The target is a bacterial anaerobic ribonucleoside-triphosphate reductase-activating protein.

Target sequence: MNFHQYYPIDVVNGPGTRCVLFVSGCVHECRGCYNKSTWRLDSGKHFTQEDEDRIIADLQNTVIPRQGLTLSGGDPLHPQNLSAVRQLLLRVQAQCPGKDVWMWTGYTLGELSAEQQEVTALINVLVDGKFVQELKDPSLIWRGSGNQVIHYLR

Starting nanobody, numbered sequentially along the chain: EVQLVESGGGLVQPGGSLRLSCAASGRTSSIYAMGWFRQAPGQEREFVALISISGDGSDYSDSAKGRFTISRDNAKNTVYLQMNSLKPEDTGVYFCAAFAGGGAPFAYWGQGTQVTVSS

Modelled complex:
Amino acid sequence: MNFHQYYPIDVVNGPGTRCVLFVSGCVHECRGCYNKSTWRLDSGKHFTQEDEDRIIADLQNTVIPRQGLTLSGGDPLHPQNLSAVRQLLLRVQAQCPGKDVWMWTGYTLGELSAEQQEVTALINVLVDGKFVQELKDPSLIWRGSGNQVIHYLR
Amino acid sequence: EVQLVESGGGLVQPGGSLRLSCAASGRTSSIYAMGWFRQAPGQEREFVALISISGDGSDYSDSAKGRFTISRDNAKNTVYLQMNSLKPEDTGVYFCAAFAGGGAPFAYWGQGTQVTVSS
């Protein structure tokens, strides 16, 4: 898995103070998509064990407490990202009790494969759906277009 | 290299108010968030409030919610902490922090300003 950016501290990609990982790779190729630079799976940097360890350490930090982890960028549910995302989320569940996980995906909840559902079983909130330019609504919280839905899974 | 200078601390009675300021200077273009942390004697430094510089968003500790308000003036590279309904438990050194993307160091810290809440 590759990623474009990791923000150890963020307050604009979900509620509270969060760690935010912007992964690479997207199959949706949405017209007017804000994250076009993340569509290529080989764009950005390789996500290493050291990167994973840093995220876990940041979530465990008691001086700068985070409410949780946000996964966004390209698509965390892209089939080629699933193994690395699942591994990260299993560590968050085991080593970061009380931290939530928010995820953005271009897939819809009803179209997820069994492998994708194994990943969404490890998160608290899924914001699903492709960005659709014709439905753009700047007044929406956490969403860019009216077709996107916030699902509270846990 | 970023330099942070806090001001506005002092002695205040319980129930009183103070406004802290933190001015950032130097290479500030990479700073995406700034915040306030505090440390009482014999305690670890703890989070108080955080605000995004590049977007819209803020967060507060449970002890600060409803009493403290963080704000920013990007033209002055300055963040503020309005502290109302102060309690003796709010006593400590208040540190400004700035968080930069992409490189080391990831965080810059000010020298701190003393806040004392005492009758």

All structures and outcomes here come from computational predictions assessed at the binding interface, not from measurements.

The first mutant carries F106E in CDR3, replacing a phenylalanine that only grazes the target's R54. It is about level with the starting nanobody by the score. The glutamate finds no lasting partner, and the binder's Y32 loses its hydrogen bond to the backbone of target I9. Placing an acid near an arginine does not guarantee a salt bridge, and the starting sequence remains the working design.

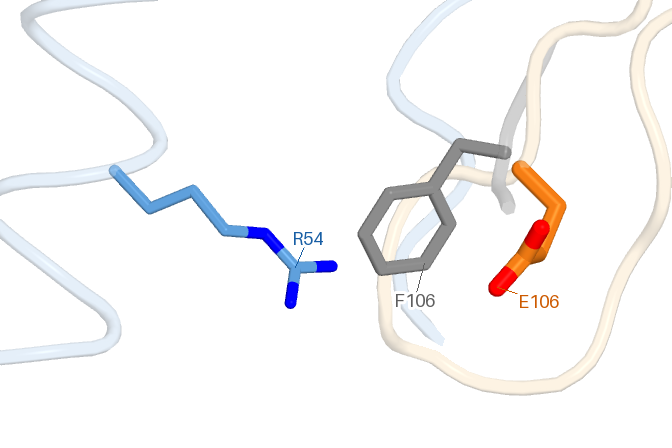
F106E is shown beside target R54, with the old side chain in gray, the new one in orange and the target in blue. The close-ups each come from a single predicted structure, whose polar contacts are dashed; a bond that most other predictions lack is treated as absent in the text.

In CDR2, L50H replaces a leucine that rests against the target's I9, V11 and T17. This mutant is a far poorer predicted binder, and it cannot be placed on the target with confidence. A polar imidazole ring probably suits this largely hydrophobic patch less well than leucine does.

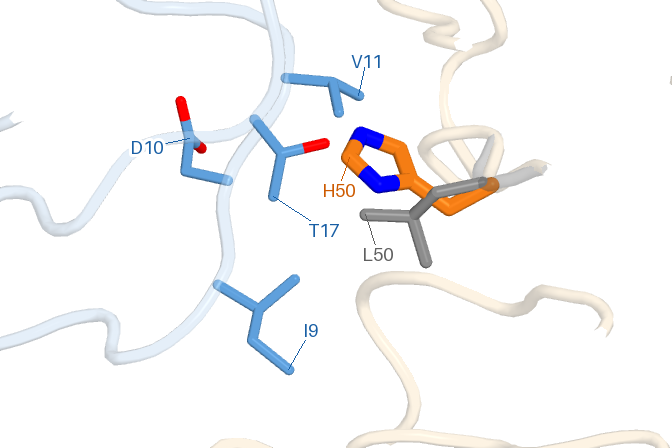
L50H is overlaid on the working design's pose, with target I9, D10, V11 and T17.

Y32E/D56W/G57N alters two loops. In CDR1, Y32 lies against target Y7 and I9 and hydrogen-bonds to the I9 backbone, while D56 and G57 in CDR2 brush target V11 and V12. The mutant is predicted to bind more weakly, and no reliable pose emerges. Losing the tyrosine's contacts is a plausible cause, but the three effects cannot be separated.

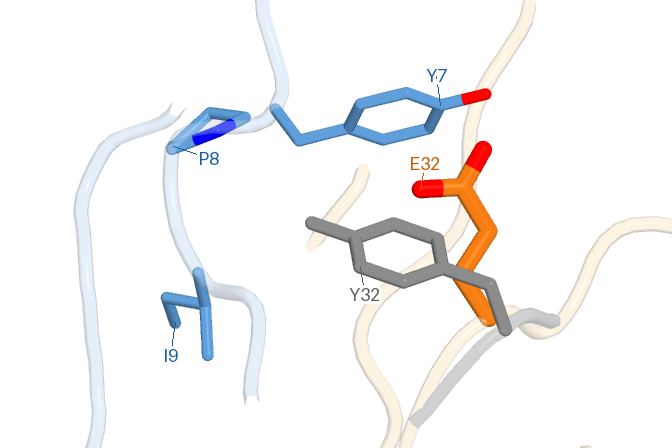
Y32E is overlaid on the working design's pose, with target Y7, P8 and I9.

G57W changes only the glycine at the edge of target V11 and V12. The result is inferior by the score, and its placement is uncertain. Although two valines might seem to invite a hydrophobic partner, a rigid indole may be the wrong shape for the space.

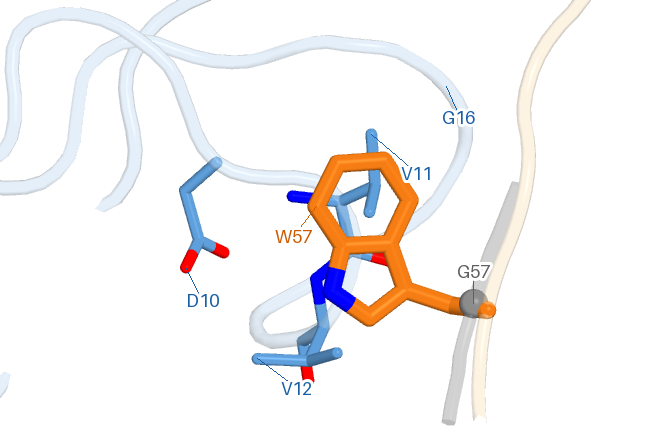
G57W is overlaid on the working design's pose, with target D10, V11, V12 and G16.

D56F/G57L/D59Q replaces the same two lightly engaged CDR2 residues along with D59, which sits against target G16 and hydrogen-bonds to both the backbone and side chain of target T17. This mutant is a poorer predicted binder, with no dependable pose. Disturbing the aspartate's hydrogen bonds could be responsible, as could the added bulk at 56 and 57.

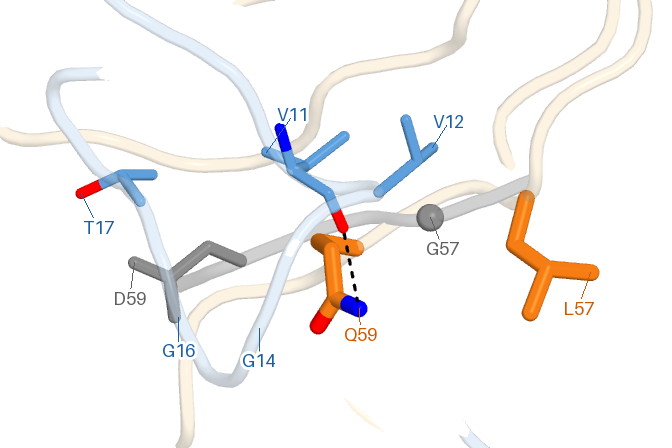
D59Q and G57L are shown with target V11, V12, G14, G16 and T17.

G57Q puts a flexible, neutral amide where glycine skims target V11 and V12. Predicted binding is weaker, and the complex is too uncertain for its contacts to be read. Since glutamine and tryptophan both fall short of glycine, simply filling this space seems insufficient.

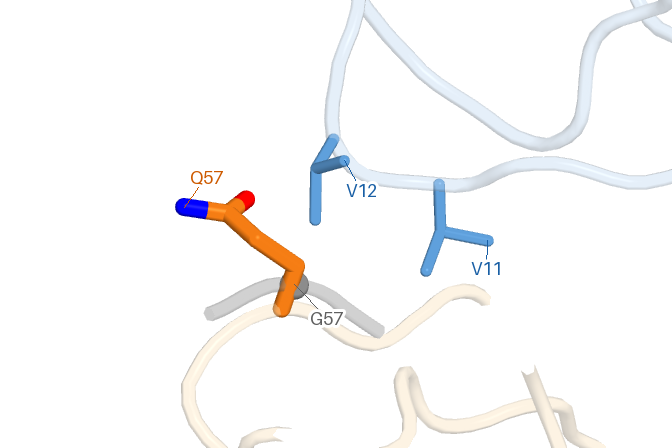
G57Q is overlaid on the working design's pose, with target V11 and V12.

A33L enlarges a CDR1 alanine that has no consistent contact with the target. The mutant is predicted to bind more tightly and becomes the working design. L33 reaches target I9 and V11, while the binder's L50 gives up its contact with I9. The longer aliphatic side chain probably covers hydrophobic surface that alanine is too short to reach.

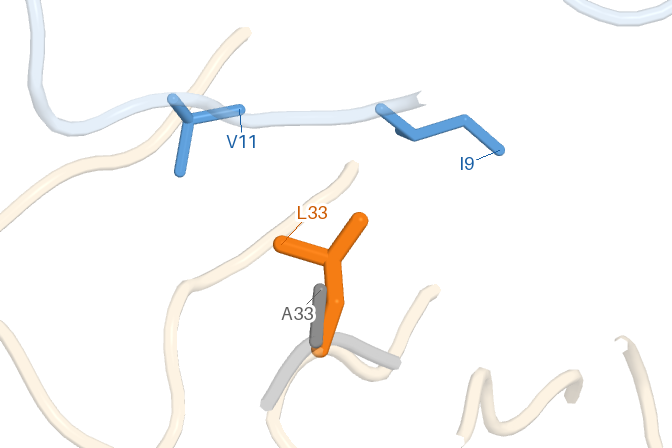
A33L is shown with target I9 and V11.

On this background, G103E adds an acid at a CDR3 glycine with no stable target partner. It is superior by the score, so E103 joins L33 in the working design. The glutamate comes just within reach of target K45. Attraction between the opposite charges may help, though so light a contact is only a partial explanation.

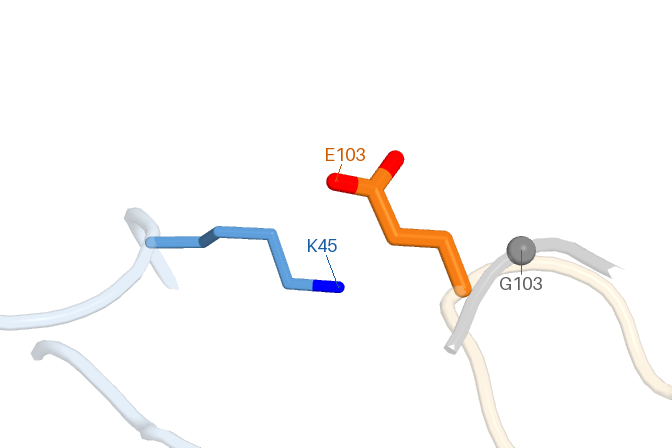
G103E is shown with target K45, the earlier binder overlaid on the new pose.

I53P substitutes proline for a CDR2 isoleucine that does not regularly touch the target. The mutant is a poorer predicted binder and is set aside. Proline makes no steady contact either, so the contacts do not explain the loss; its ring may restrict the shape of the loop.

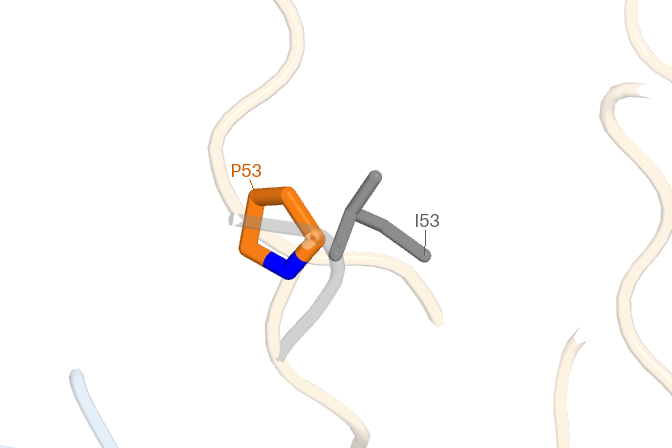
I53P is shown with no target residue near enough to draw.

D56G removes a CDR2 side chain that now only brushes target V12. Predicted binding is essentially unchanged, and the working design keeps D56. Glycine makes the same glancing contact, suggesting that the carboxylate contributes little.

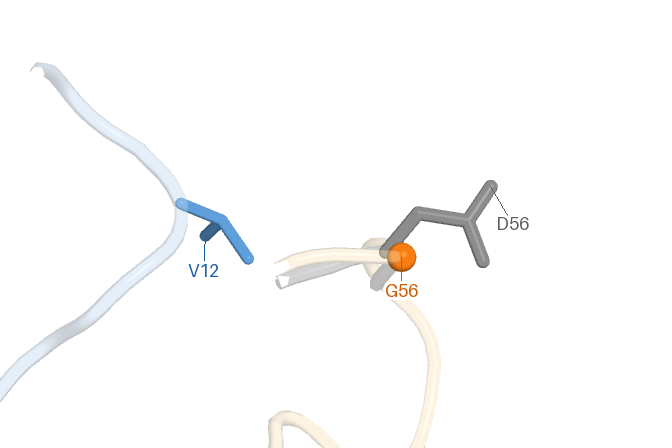
D56G is shown with target V12.

In CDR3, P105L replaces a proline that lies against target P8. The mutant is neither a better nor a poorer predicted binder, and the working design stays as it is. Leucine keeps the P8 contact and also reaches target I9, which shows that an added contact need not bring a gain.

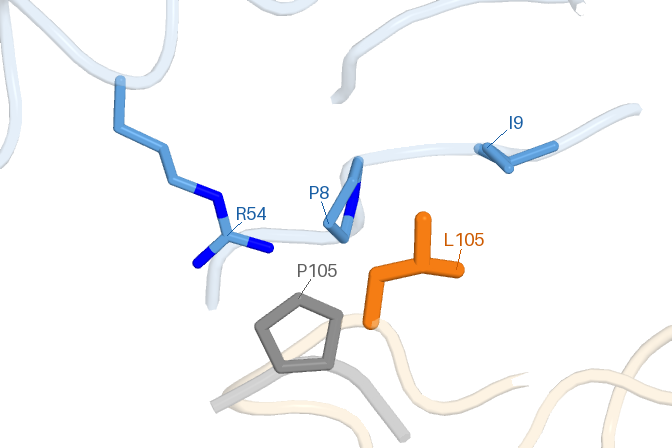
P105L is shown with target P8, I9 and R54.

G57R/P105L/A107E combines that substitution, next to target P8, with changes to the glycine bordering target V11 and V12 and to a CDR3 alanine without a regular partner. The mutant is a better predicted binder, and all three substitutions enter the working design. R57 hydrogen-bonds to the backbone of target V11 and G14 and lies against target V11, V12 and W142. L105 touches target P8, while E107 has no steady contact.

Arginine is the likeliest contributor, given these contacts and the neutral result of P105L alone, although it is not isolated from the other two substitutions. Its long stem can follow nonpolar surface while its guanidinium donates hydrogen bonds to backbone carbonyls, a combination that the earlier residues at 57 may be unable to match.

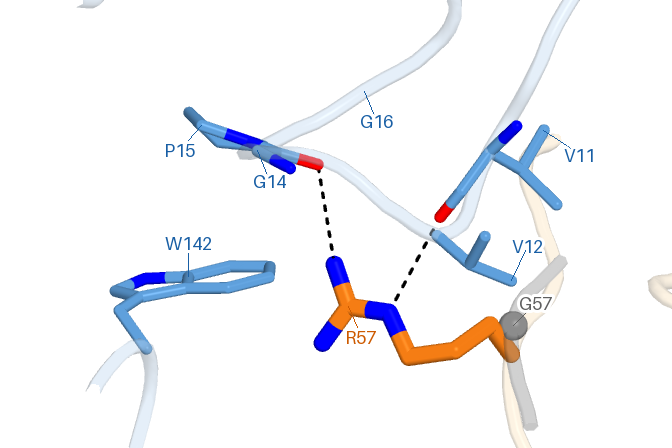
G57R is shown with target V11, V12, G14, P15, G16 and W142.

R57Y exchanges that arginine, with its bonds to the target backbone and its packing around V11, V12 and W142, for an aromatic residue. The mutant is predicted to bind far more weakly and has no trustworthy pose. This supports a specific role for arginine, whose reach and hydrogen bonding a stiff phenol ring probably cannot reproduce.

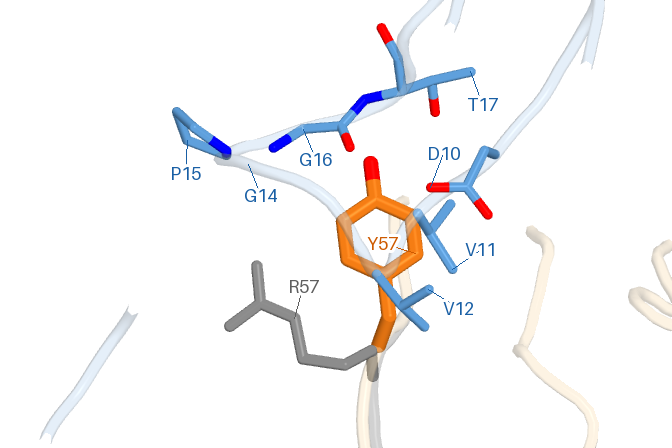
R57Y is overlaid on the working design's pose, with target D10, V11, V12, G14, P15, G16 and T17.

I31R places a positive charge in CDR1, where the isoleucine has no persistent target contact. By the score, it is inferior to the working design. R31 finds no partner, but contacts shift elsewhere. The binder's F99 meets target I64, and its E103 gains a salt bridge with target K45 and a backbone hydrogen bond to target R54. Meanwhile, binder Y32 loses both its packing against target Y7 and its bond to the I9 backbone, which may outweigh those gains.

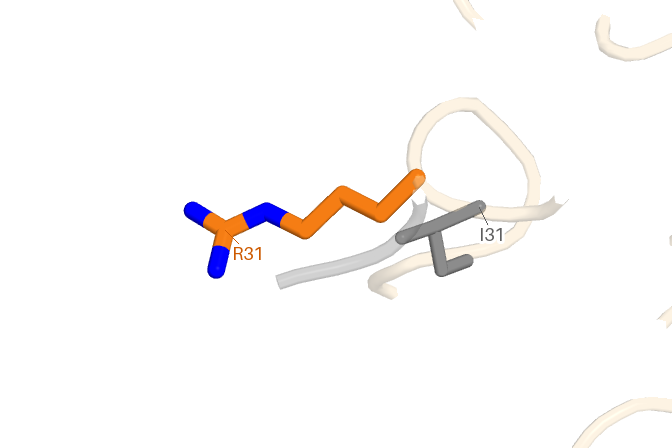
I31R is shown with no target residue in drawing range.

Nearby in CDR1, S29F replaces a serine that also lacks a steady target contact. This mutant is a far poorer predicted binder. F29 does not engage the target, yet binder Y32 again lets go of target Y7 and I9, while binder F99 gains target I64 and binder E103 pairs with target K45. Residues outside the interface may matter here by holding Y32 in position.

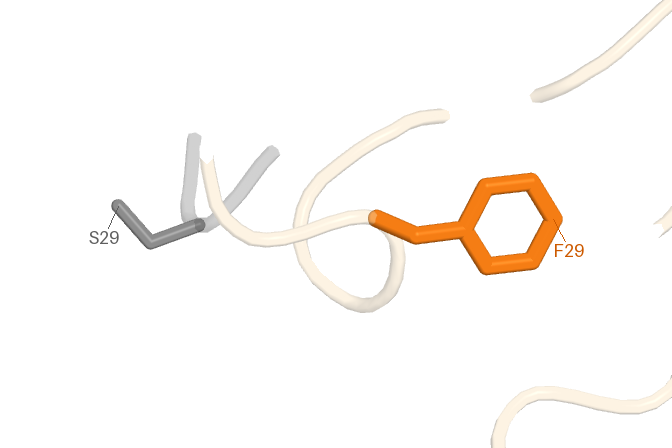
S29F is shown with the earlier binder overlaid on the new pose and no target residue close by.

L33N swaps the leucine resting on target I9 and V11 for a polar residue of similar size. Binding is predicted to be much weaker. Asparagine forms a hydrogen bond to the backbone of target I9 but loses the packing. Together with the gain over alanine, this suggests that position 33 needs hydrophobic bulk, for which a hydrogen bond is no substitute.

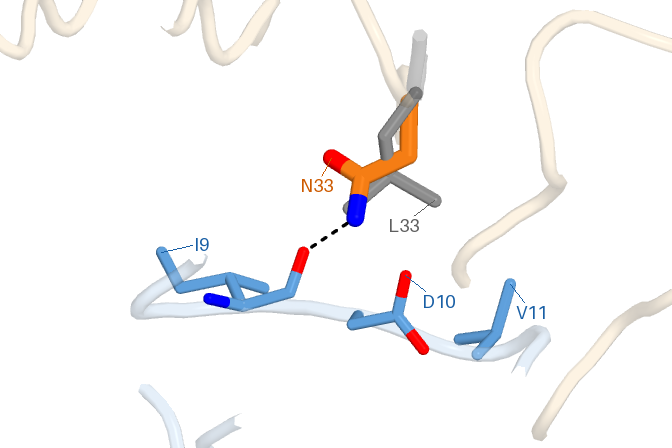
L33N is shown with target I9, D10 and V11.

S29F/I31R/A104D joins two of the CDR1 substitutions with an acid in CDR3, all at positions without stable target contacts. The mutant is far inferior by the score. None of the new residues settles against the target. Binder L33 picks up target D10 and binder F99 picks up target I64, but Y32 once more loses its hold on target Y7 and I9. The pattern echoes the single mutants at 29 and 31, and the effect of A104D itself remains unknown.

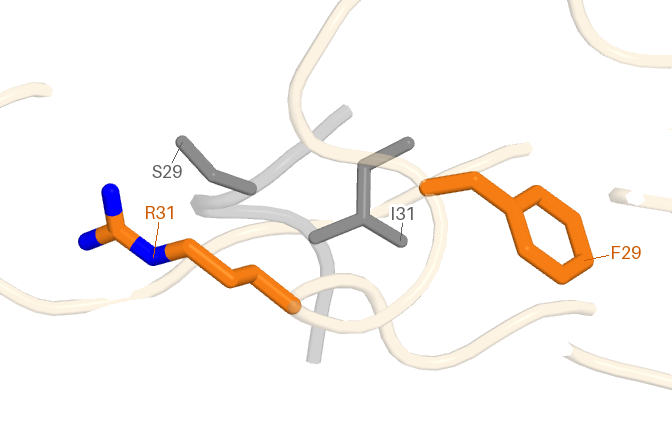
S29F and I31R are shown with the earlier binder overlaid on the new pose and no target residue nearby.

F106E is now made in the current working design, where this CDR3 phenylalanine has no regular target contact. Predicted binding stays about the same, and F106 is retained. Glutamate again finds no partner, so this side chain appears to matter little in either background.

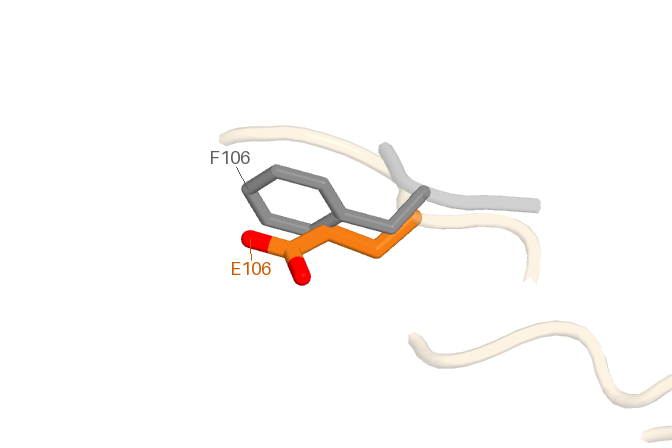
F106E is shown with no target residue close enough to draw.

The best design overall carries A33L/G57R/G103E/P105L/A107E. It is a far better predicted binder than the starting nanobody, and its interface is modelled with moderate confidence.

Final sequence: EVQLVESGGGLVQPGGSLRLSCAASGRTSSIYLMGWFRQAPGQEREFVALISISGDRSDYSDSAKGRFTISRDNAKNTVYLQMNSLKPEDTGVYFCAAFAGGEALFEYWGQGTQVTVSS

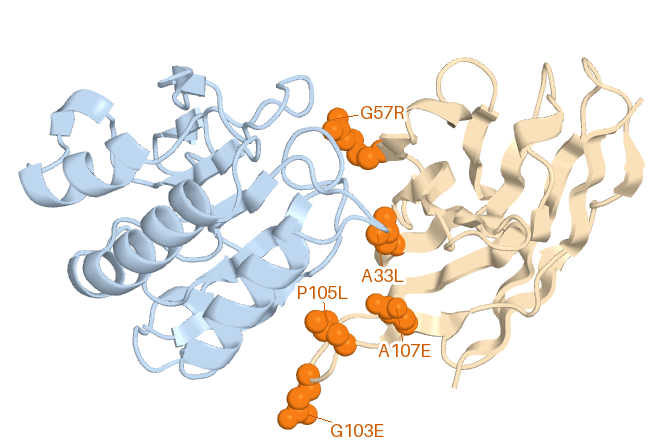
The whole final complex is shown with the target in pale blue, the binder in pale orange and the side chains that differ from the start as orange spheres.

The predictions favor a binder that follows the target's strand and loop from Y7 to T17, covering the nonpolar side chains and hydrogen-bonding to the exposed backbone. In CDR1, that means tyrosine at 32 for target Y7 and the I9 backbone, and an aliphatic residue such as leucine at 33 for target I9 and V11. In CDR2, it means leucine at 50 against target V11 and T17, arginine at 57 for the target backbone at V11 and G14, and probably aspartate at 59 for target T17.

Around this core, binder F37, F99 and L105 supply nonpolar contacts to target I64, I9 and P8 respectively, and the backbone of binder G102 bonds to target Q5. Glutamate is favored at binder position 103, near target K45, while positions 56, 105 and 106 tolerate the single substitutions tried. The predictions argue against polar replacements at 33 or 50, aromatic residues or glutamine at 57, and proline at 53. They also disfavor changes at 29 and 31 that loosen Y32, even when new contacts appear elsewhere.